# Refining a nanobody against a DUF3081 domain-containing protein

Target sequence: MKHTLLRIANELNELILHSDARIECQFARHNDETFTVYLLHFDDRYELCISHLSISTNYSDEEAQEIYEQMKRVIAGEELINE

Starting nanobody: QVQLVESGGGLVQAGDSLRLSCAASGRGFNNFLFAWFRQAPGKEREFVAAIIAEDSVTYYADSVRGRFTISKDNAKNTVNLRMNSLKSEDTAIYYCAARRTKLDEGEDPDLPRNYWGQGTQVTVSS

Backbone model:
């Protein structure tokens, strides 16, 4: 999972560089030795102007891939982050 | 549901520090993103800072980055905003807000996702 998460983080950063969306990507190591990639999306259509997605190293490959596909659609401006 | 009550506002001098607190009563503190907003007289409410409670990931508006720190205390179910190097333009009513980011098993999915406090006044004299 760590190798997959690194690949995802690198791909997200490249996508963000080419997007007009207000996005921040954070990569964090936690005390329990898990790693997490956060996608923070700023958009006035959210009531609190911000929403997020995350993928952690304790996720299955299938969960990670589904969330990553959603992240790509958000970066592309195709959808907002749903609850 | 969650109820949010802000405290810690007051009158201070430019350059001073102040600490705001937001008490979040209810279940599932870590199921929320918490945010501080502020509204100055005659202006639109603006975003100040946010924290994702589960993992303590934070984000700040450019106007406060480096001066303000958002934090949480899971033991007290509070979100705090430490405001350093205050300026007259920081004068505003500060609101705590929360957005539910996940539902616990058995929670009603029709509950509101967004919750607001009543605000606390911060006044910075020059």
């Amino acid at each position: 999972m760590k190798h997959t998460l690194l690949r995802i983080a690198n791909e997200l950063n490249e996508l963000i560089l080419h997007s007009d969306a207000r996005i921040e990507c954070q990569f964090a190591r936690h005390n329990d030795e898990t790693f997490t990639v956060y996608l923070l999306h700023f958009d006035d259509r959210y009531e609190l102007c911000i929403s997020h997605l995350s993928i952690s190293t304790n996720y299955s490959d299938e969960e990670a891939q589904e969330i990553y596909e959603q992240m790509k659609r958000v970066i592309a401006g195709e959808e907002l982050i749903n609850e | 549901q969650v109820q949010l009550v802000e405290s810690g506002g007051g009158l201070v001098q430019a350059g001073d520090s102040l600490r705001l607190s937001c008490a979040a009563s209810g279940r599932g503190f870590n199921n929320f993103l918490f945010a501080w907003f502020r509204q100055a007289p005659g202006k639109e409410r603006e975003f100040v800072a946010a924290i994702i409670a589960e993992d303590s990931v934070t984000y700040y508006a450019d106007s406060v980055r480096g001066r303000f720190t958002i934090s949480k205390d899971n033991a007290k179910n509070t979100v705090n905003l430490r405001m350093n190097s205050l300026k007259s333009e920081d004068t505003a009513i500060y609101y705590c807000a929360a957005r539910r980011t996940k539902l616990d098993e058995g929670e009603d999915p029709d509950l509101p996702r967004n919750y607001w406090g009543q605000g606390t006044q911060v006044t910075v004299s020059s």

The site on this DUF3081 domain-containing protein combines strand residues, including Tyr38, Leu40, Phe42, Ile50 and His52, with loop residues such as Glu47, Leu48 and Glu83. The nanobody meets it through all three CDR loops and part of its framework. Numbering is sequential along each chain rather than following an antibody scheme.

Every structure and outcome here is a prediction, with no binding experiment behind it. Each step makes substitutions in the running best, initially the starting nanobody, and is compared with it.

## 1. Ala97Trp

Ala97, in the binder's CDR3, rests against target Leu48. Tryptophan here is predicted to diminish binding sharply. No reliable complex emerges, so contacts cannot explain the result, though the indole may simply be too large. Alanine stays.

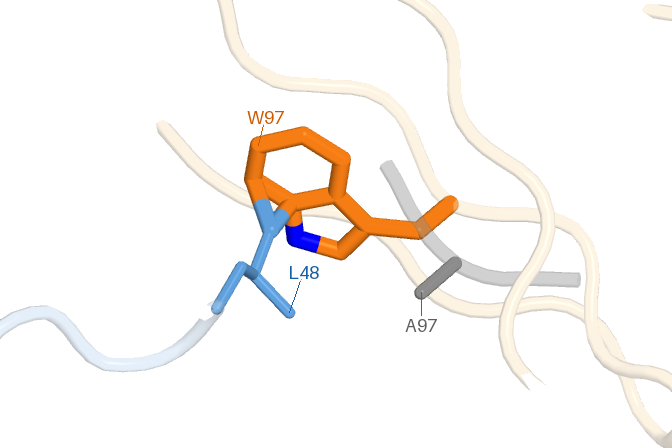
Ala97Trp beside target Leu48, with the old side chain gray, the new one orange and target residues blue. Dashes in these pictures mark polar contacts in a single prediction; only those that persist from model to model count as bonds in the text.

## 2. Tyr59Ser

In CDR2, Tyr59 lies against target Leu40, Phe42 and Ile50. Serine brings a predicted gain and joins the running best. It gives up that hydrophobic packing and hydrogen-bonds to target Glu24. The new bond may help, or the ring may have been crowding the interface.

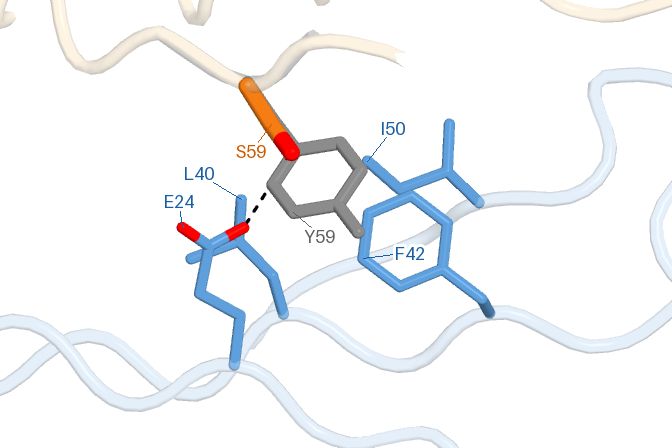
Tyr59Ser with target Glu24, Leu40, Phe42 and Ile50.

## 3. Leu33Ile

Leu33 of CDR1 contacts target Ile50. Its isomer is expected to hurt binding, so leucine remains. Ile33 touches target His52 instead, suggesting that branching nearer the backbone steers the side chain away from its hydrophobic partner.

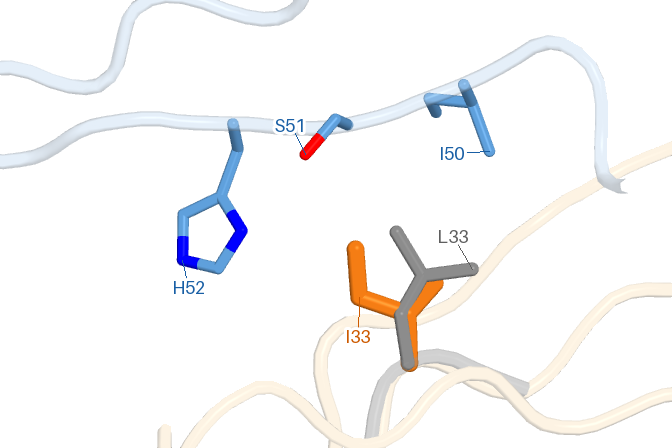
Leu33Ile with target Ile50, Ser51 and His52.

## 4. Ile52Leu/Ser59Tyr/Arg99Leu

In CDR2, Ile52 touches target His52 and Ser59 bonds to Glu24. Arg99 of CDR3 leans on target Leu48 and hydrogen-bonds to Ser51 and the Ile81 backbone.

The combination scores far below the running best and is dropped. The model finds no dependable placement. Restoring tyrosine undoes step 2, and leucine cannot supply arginine's hydrogen bonds, but the blame cannot be apportioned.

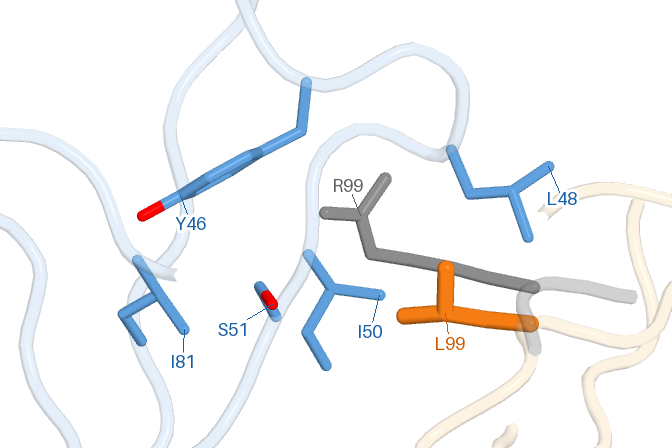
Arg99Leu with target Tyr46, Leu48, Ile50, Ser51 and Ile81.

## 5. Val57Phe/Ala97Asp/Thr101Asn

Val57 of CDR2 sits against target Tyr38 and Leu40, while in CDR3 Ala97 meets Leu48 and Thr101 meets His52. A large predicted loss follows, and the set is discarded. The binding geometry is again uncertain. A charge beside Leu48 or extra bulk at position 57 could be responsible, but neither is tested alone.

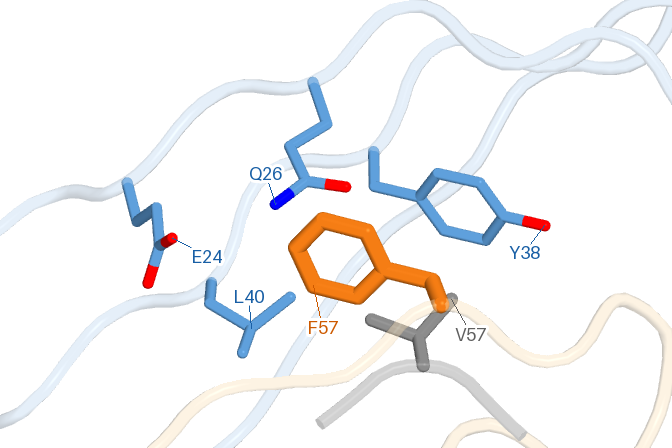
Val57Phe with target Glu24, Gln26, Tyr38 and Leu40.

## 6. Thr101Val

This substitution swaps a hydroxyl for a methyl where binder Thr101 touches target His52. Predicted binding is essentially unchanged, and threonine stays. Valine keeps the contact, so the hydroxyl seems dispensable. Added packing of binder Phe37 on target Cys49, and of binder Ala50 on target Ile50, brings no evident benefit.

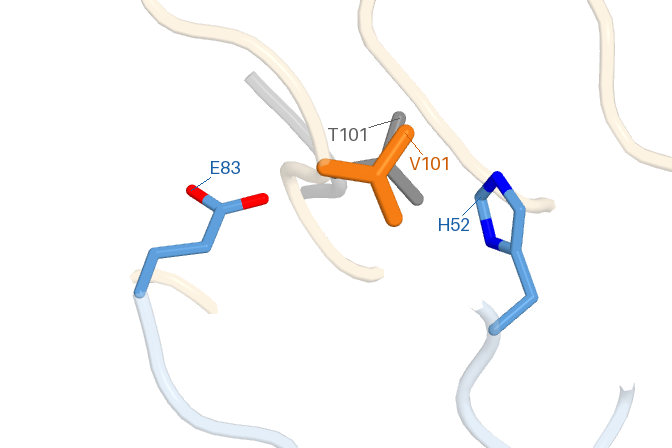
Thr101Val with target His52 and Glu83.

## 7. Ser59Gly

Binder Ser59 hydrogen-bonds to target Glu24. Removing its side chain is predicted to strengthen binding, and glycine is carried forward.

Gly59 only grazes target Leu40, Phe42 and Ile50. However, framework Phe47 now reaches target Cys49 and Ile50, and Phe37 reaches Cys49. Binder Thr101 loosens from His52, and Trp116 loses its hydrogen bond to Glu47. The trend from tyrosine to serine to glycine suggests that making room matters more than serine's bond, perhaps by letting the framework rings settle closer.

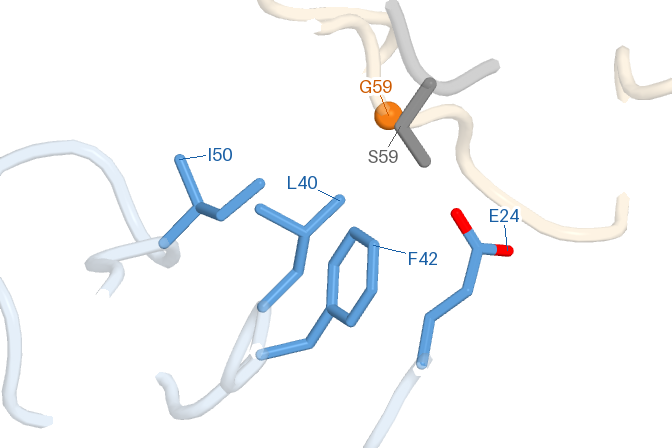
Ser59Gly with target Glu24, Leu40, Phe42 and Ile50.

## 8. Leu33Ile

With Gly59 in place, binder Leu33 still contacts target Ile50. Isoleucine again scores below the running best and is set aside. It merely brushes target Leu48 and His52, while binder Ala97 loses Leu48 and Asn114 loses its hydrogen bond to Glu47. Both attempts forfeit the contact between position 33 and Ile50, which probably calls for leucine's shape.

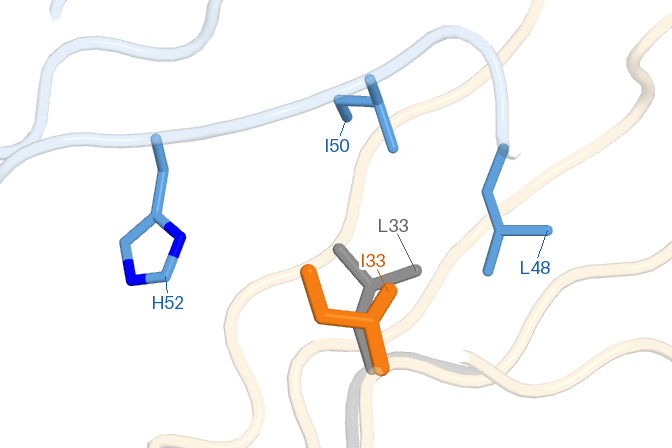
Leu33Ile with target Leu48, Ile50 and His52.

## 9. Arg99Ile

Binder Arg99 now lies against target Leu48 and Glu83, forming a salt bridge with the latter. Isoleucine is predicted to weaken binding greatly, so arginine is retained. Ile99 contacts target Glu47 and Leu48, and binder Asn114 no longer packs against Glu47. Nonpolar contact is apparently a poor trade for a positive charge in this acidic corner.

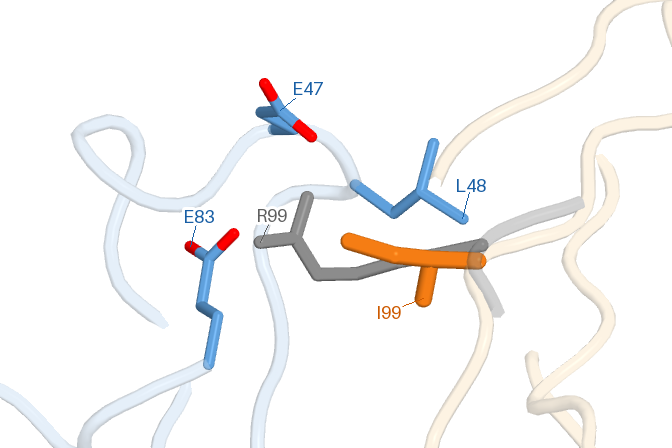
Arg99Ile with target Glu47, Leu48 and Glu83.

## 10. Asn114Tyr

Asn114, in CDR3, touches and hydrogen-bonds to target Glu47. Tyrosine is predicted to boost binding and enters the running best. Its ring covers target Glu47 and Leu48, and it hydrogen-bonds to Glu83, while binder Arg99 leaves Leu48. A broad ring with a polar tip seems well suited to this mix of hydrophobic and acidic residues.

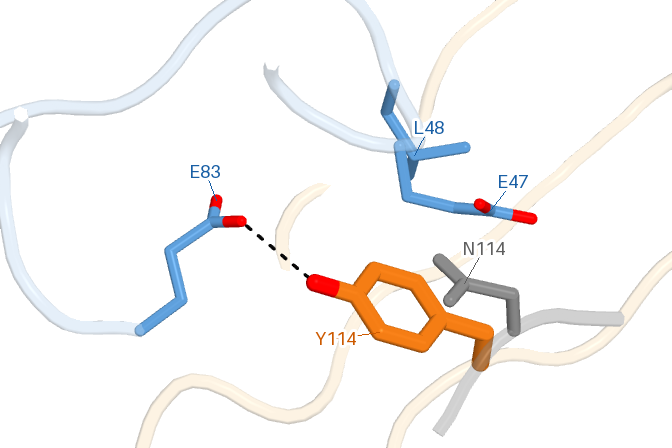
Asn114Tyr with target Glu47, Leu48 and Glu83.

## 11. Thr58Phe

Thr58 of CDR2 hydrogen-bonds through its backbone to target Gln26. The result with phenylalanine is a predicted loss, and threonine is kept. The backbone bond survives, but the ring finds no partner. Binder Phe47 loses target Ile50 and Arg113 loses its packing on Glu83, so the cost may be indirect.

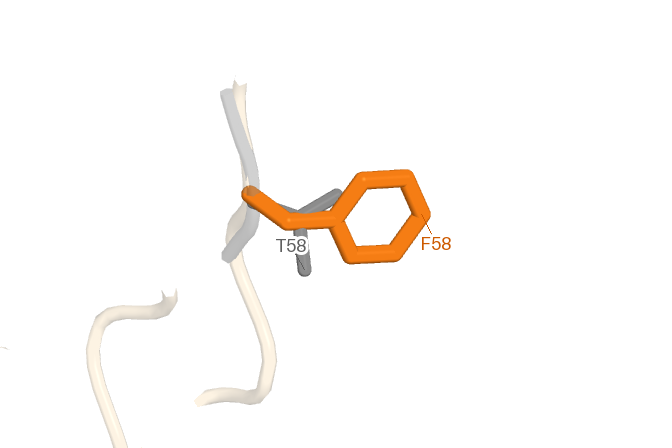
Close-up of Thr58Phe, with no target residue near enough to be drawn.

## 12. Thr101Val

By now binder Thr101 is only in marginal contact with target His52. Valine scores level with the running best and is not adopted. It restores packing against His52, but that contact appears to count for little.

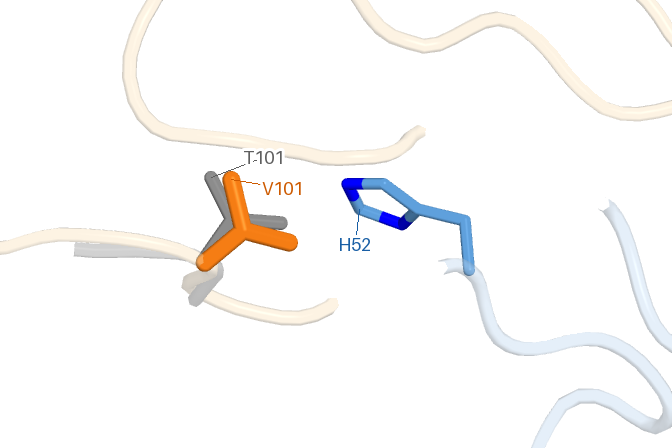
Thr101Val with target His52.

## 13. Arg99Leu

Binder Arg99 still forms its salt bridge with target Glu83. Leucine is expected to hurt binding badly, and arginine remains. Leu99 contacts only target Leu48. Since both leucine and isoleucine give large predicted losses, the missing charge and reach are likelier causes than branching.

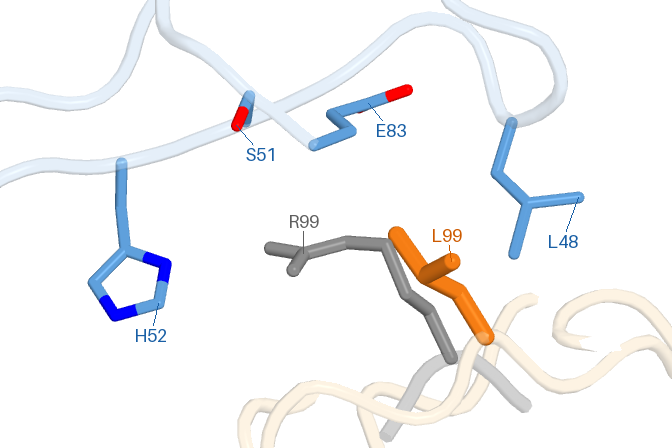
Arg99Leu with target Leu48, Ser51, His52 and Glu83.

## 14. Asp55Tyr/Val57Ile/Thr101Val

Asp55 of CDR2 touches and hydrogen-bonds to target Tyr38. Binder Val57 contacts Tyr38 and Leu40, and Thr101 skims His52. Together the substitutions are predicted to strengthen binding, and all three are carried forward.

Tyr55 spreads across target His30, Asp32, Thr34, Thr36 and Tyr38, hydrogen-bonding to Asp32. Ile57 keeps valine's partners, Val101 rests on His52, and binder Ile52 gains Tyr38. The wider footprint at position 55 is a plausible contributor, especially as Thr101Val alone was neutral, but this step cannot separate the effects.

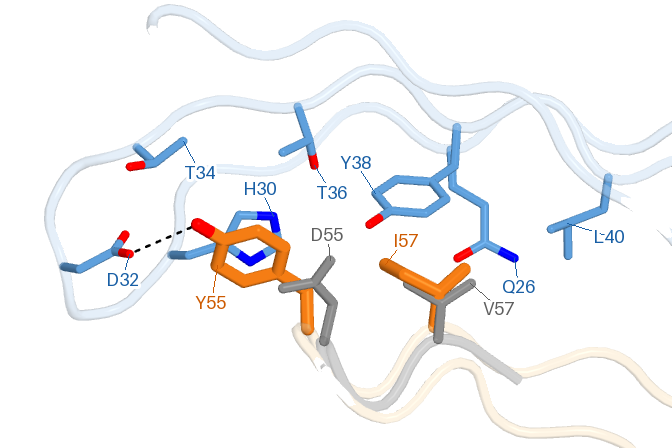
Asp55Tyr and Val57Ile with target Gln26, His30, Asp32, Thr34, Thr36, Tyr38 and Leu40.

## 15. Tyr55Asn/Ile57Val/Thr58Val

Binder Tyr55 covers the patch from target His30 to Tyr38, Ile57 contacts Tyr38 and Leu40, and the Thr58 backbone bonds to Gln26. This trio brings a large predicted loss and is not kept.

Asn55 reaches only Tyr38, hydrogen-bonding to it, and binder Ile52 loses Tyr38. Both valines preserve their predecessors' contacts. The shrunken footprint at position 55 is the most visible cause, though the other substitutions may contribute.

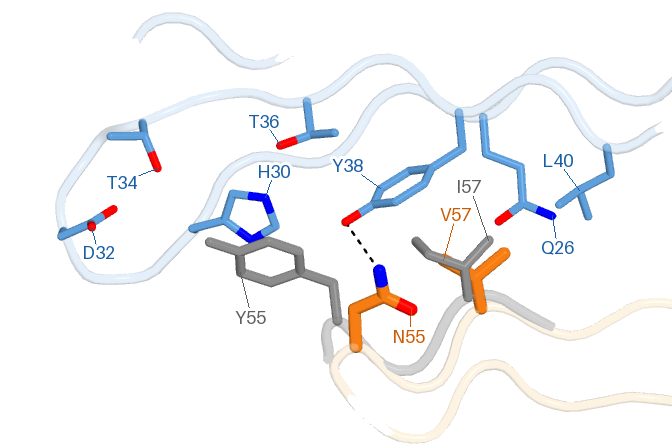
Tyr55Asn and Ile57Val with target Gln26, His30, Asp32, Thr34, Thr36, Tyr38 and Leu40.

## 16. Tyr55Gln

Here the only substitution is at binder Tyr55, which spans the same patch and bonds to target Asp32. Glutamine is predicted to diminish binding, so tyrosine stays.

Gln55 touches target His30 and Tyr38 and hydrogen-bonds to Tyr38, but misses Asp32, Thr34 and Thr36. Binder Ile52 also loses Tyr38, and Arg113 its packing on Glu83. This isolated change shows that tyrosine contributes to the prediction, probably through its breadth and its reach to Asp32.

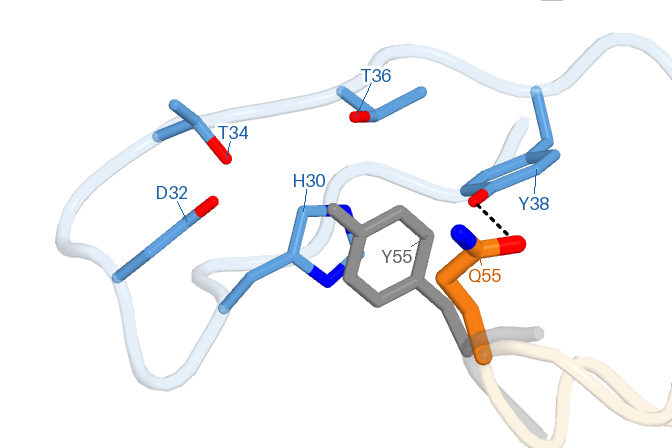
Tyr55Gln with target His30, Asp32, Thr34, Thr36 and Tyr38.

## What the target wants from a binder

The overall best, from step 14, carries Asp55Tyr/Val57Ile/Tyr59Gly/Thr101Val/Asn114Tyr. It is predicted to bind far better than the starting nanobody, and its interface is modelled with confidence.

Final nanobody: QVQLVESGGGLVQAGDSLRLSCAASGRGFNNFLFAWFRQAPGKEREFVAAIIAEYSITGYADSVRGRFTISKDNAKNTVNLRMNSLKSEDTAIYYCAARRVKLDEGEDPDLPRYYWGQGTQVTVSS

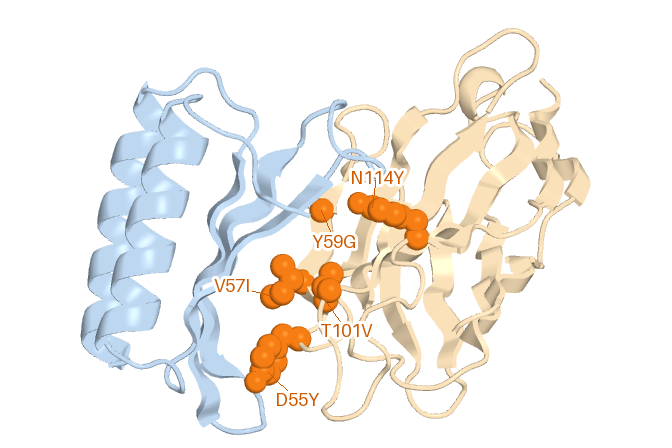
The whole final complex, with the target pale blue, the binder pale orange and side chains that differ from the start as orange spheres.

The predictions favor tyrosine at binder position 55, covering the target's His30 to Tyr38 patch, and at 114, linking Glu47, Leu48 and Glu83. They also favor arginine at 99, paired with target Glu83.

Around the target's hydrophobic stretch from Leu48 to Ile50, fit seems to matter more than size. The preferred binder residues are Leu33, a small Ala97, and Gly59, which appears to leave room for framework Phe37 and Phe47. Binder Ile57 adds aliphatic contact with Tyr38 and Leu40, though its advantage over valine is not isolated, and position 101 accepts threonine or valine.

The predictions argue against tryptophan at 97, tyrosine at 59, phenylalanine at 58 and isoleucine at 33. They likewise disfavor trading Arg99 for an aliphatic residue or Tyr55 for a smaller amide.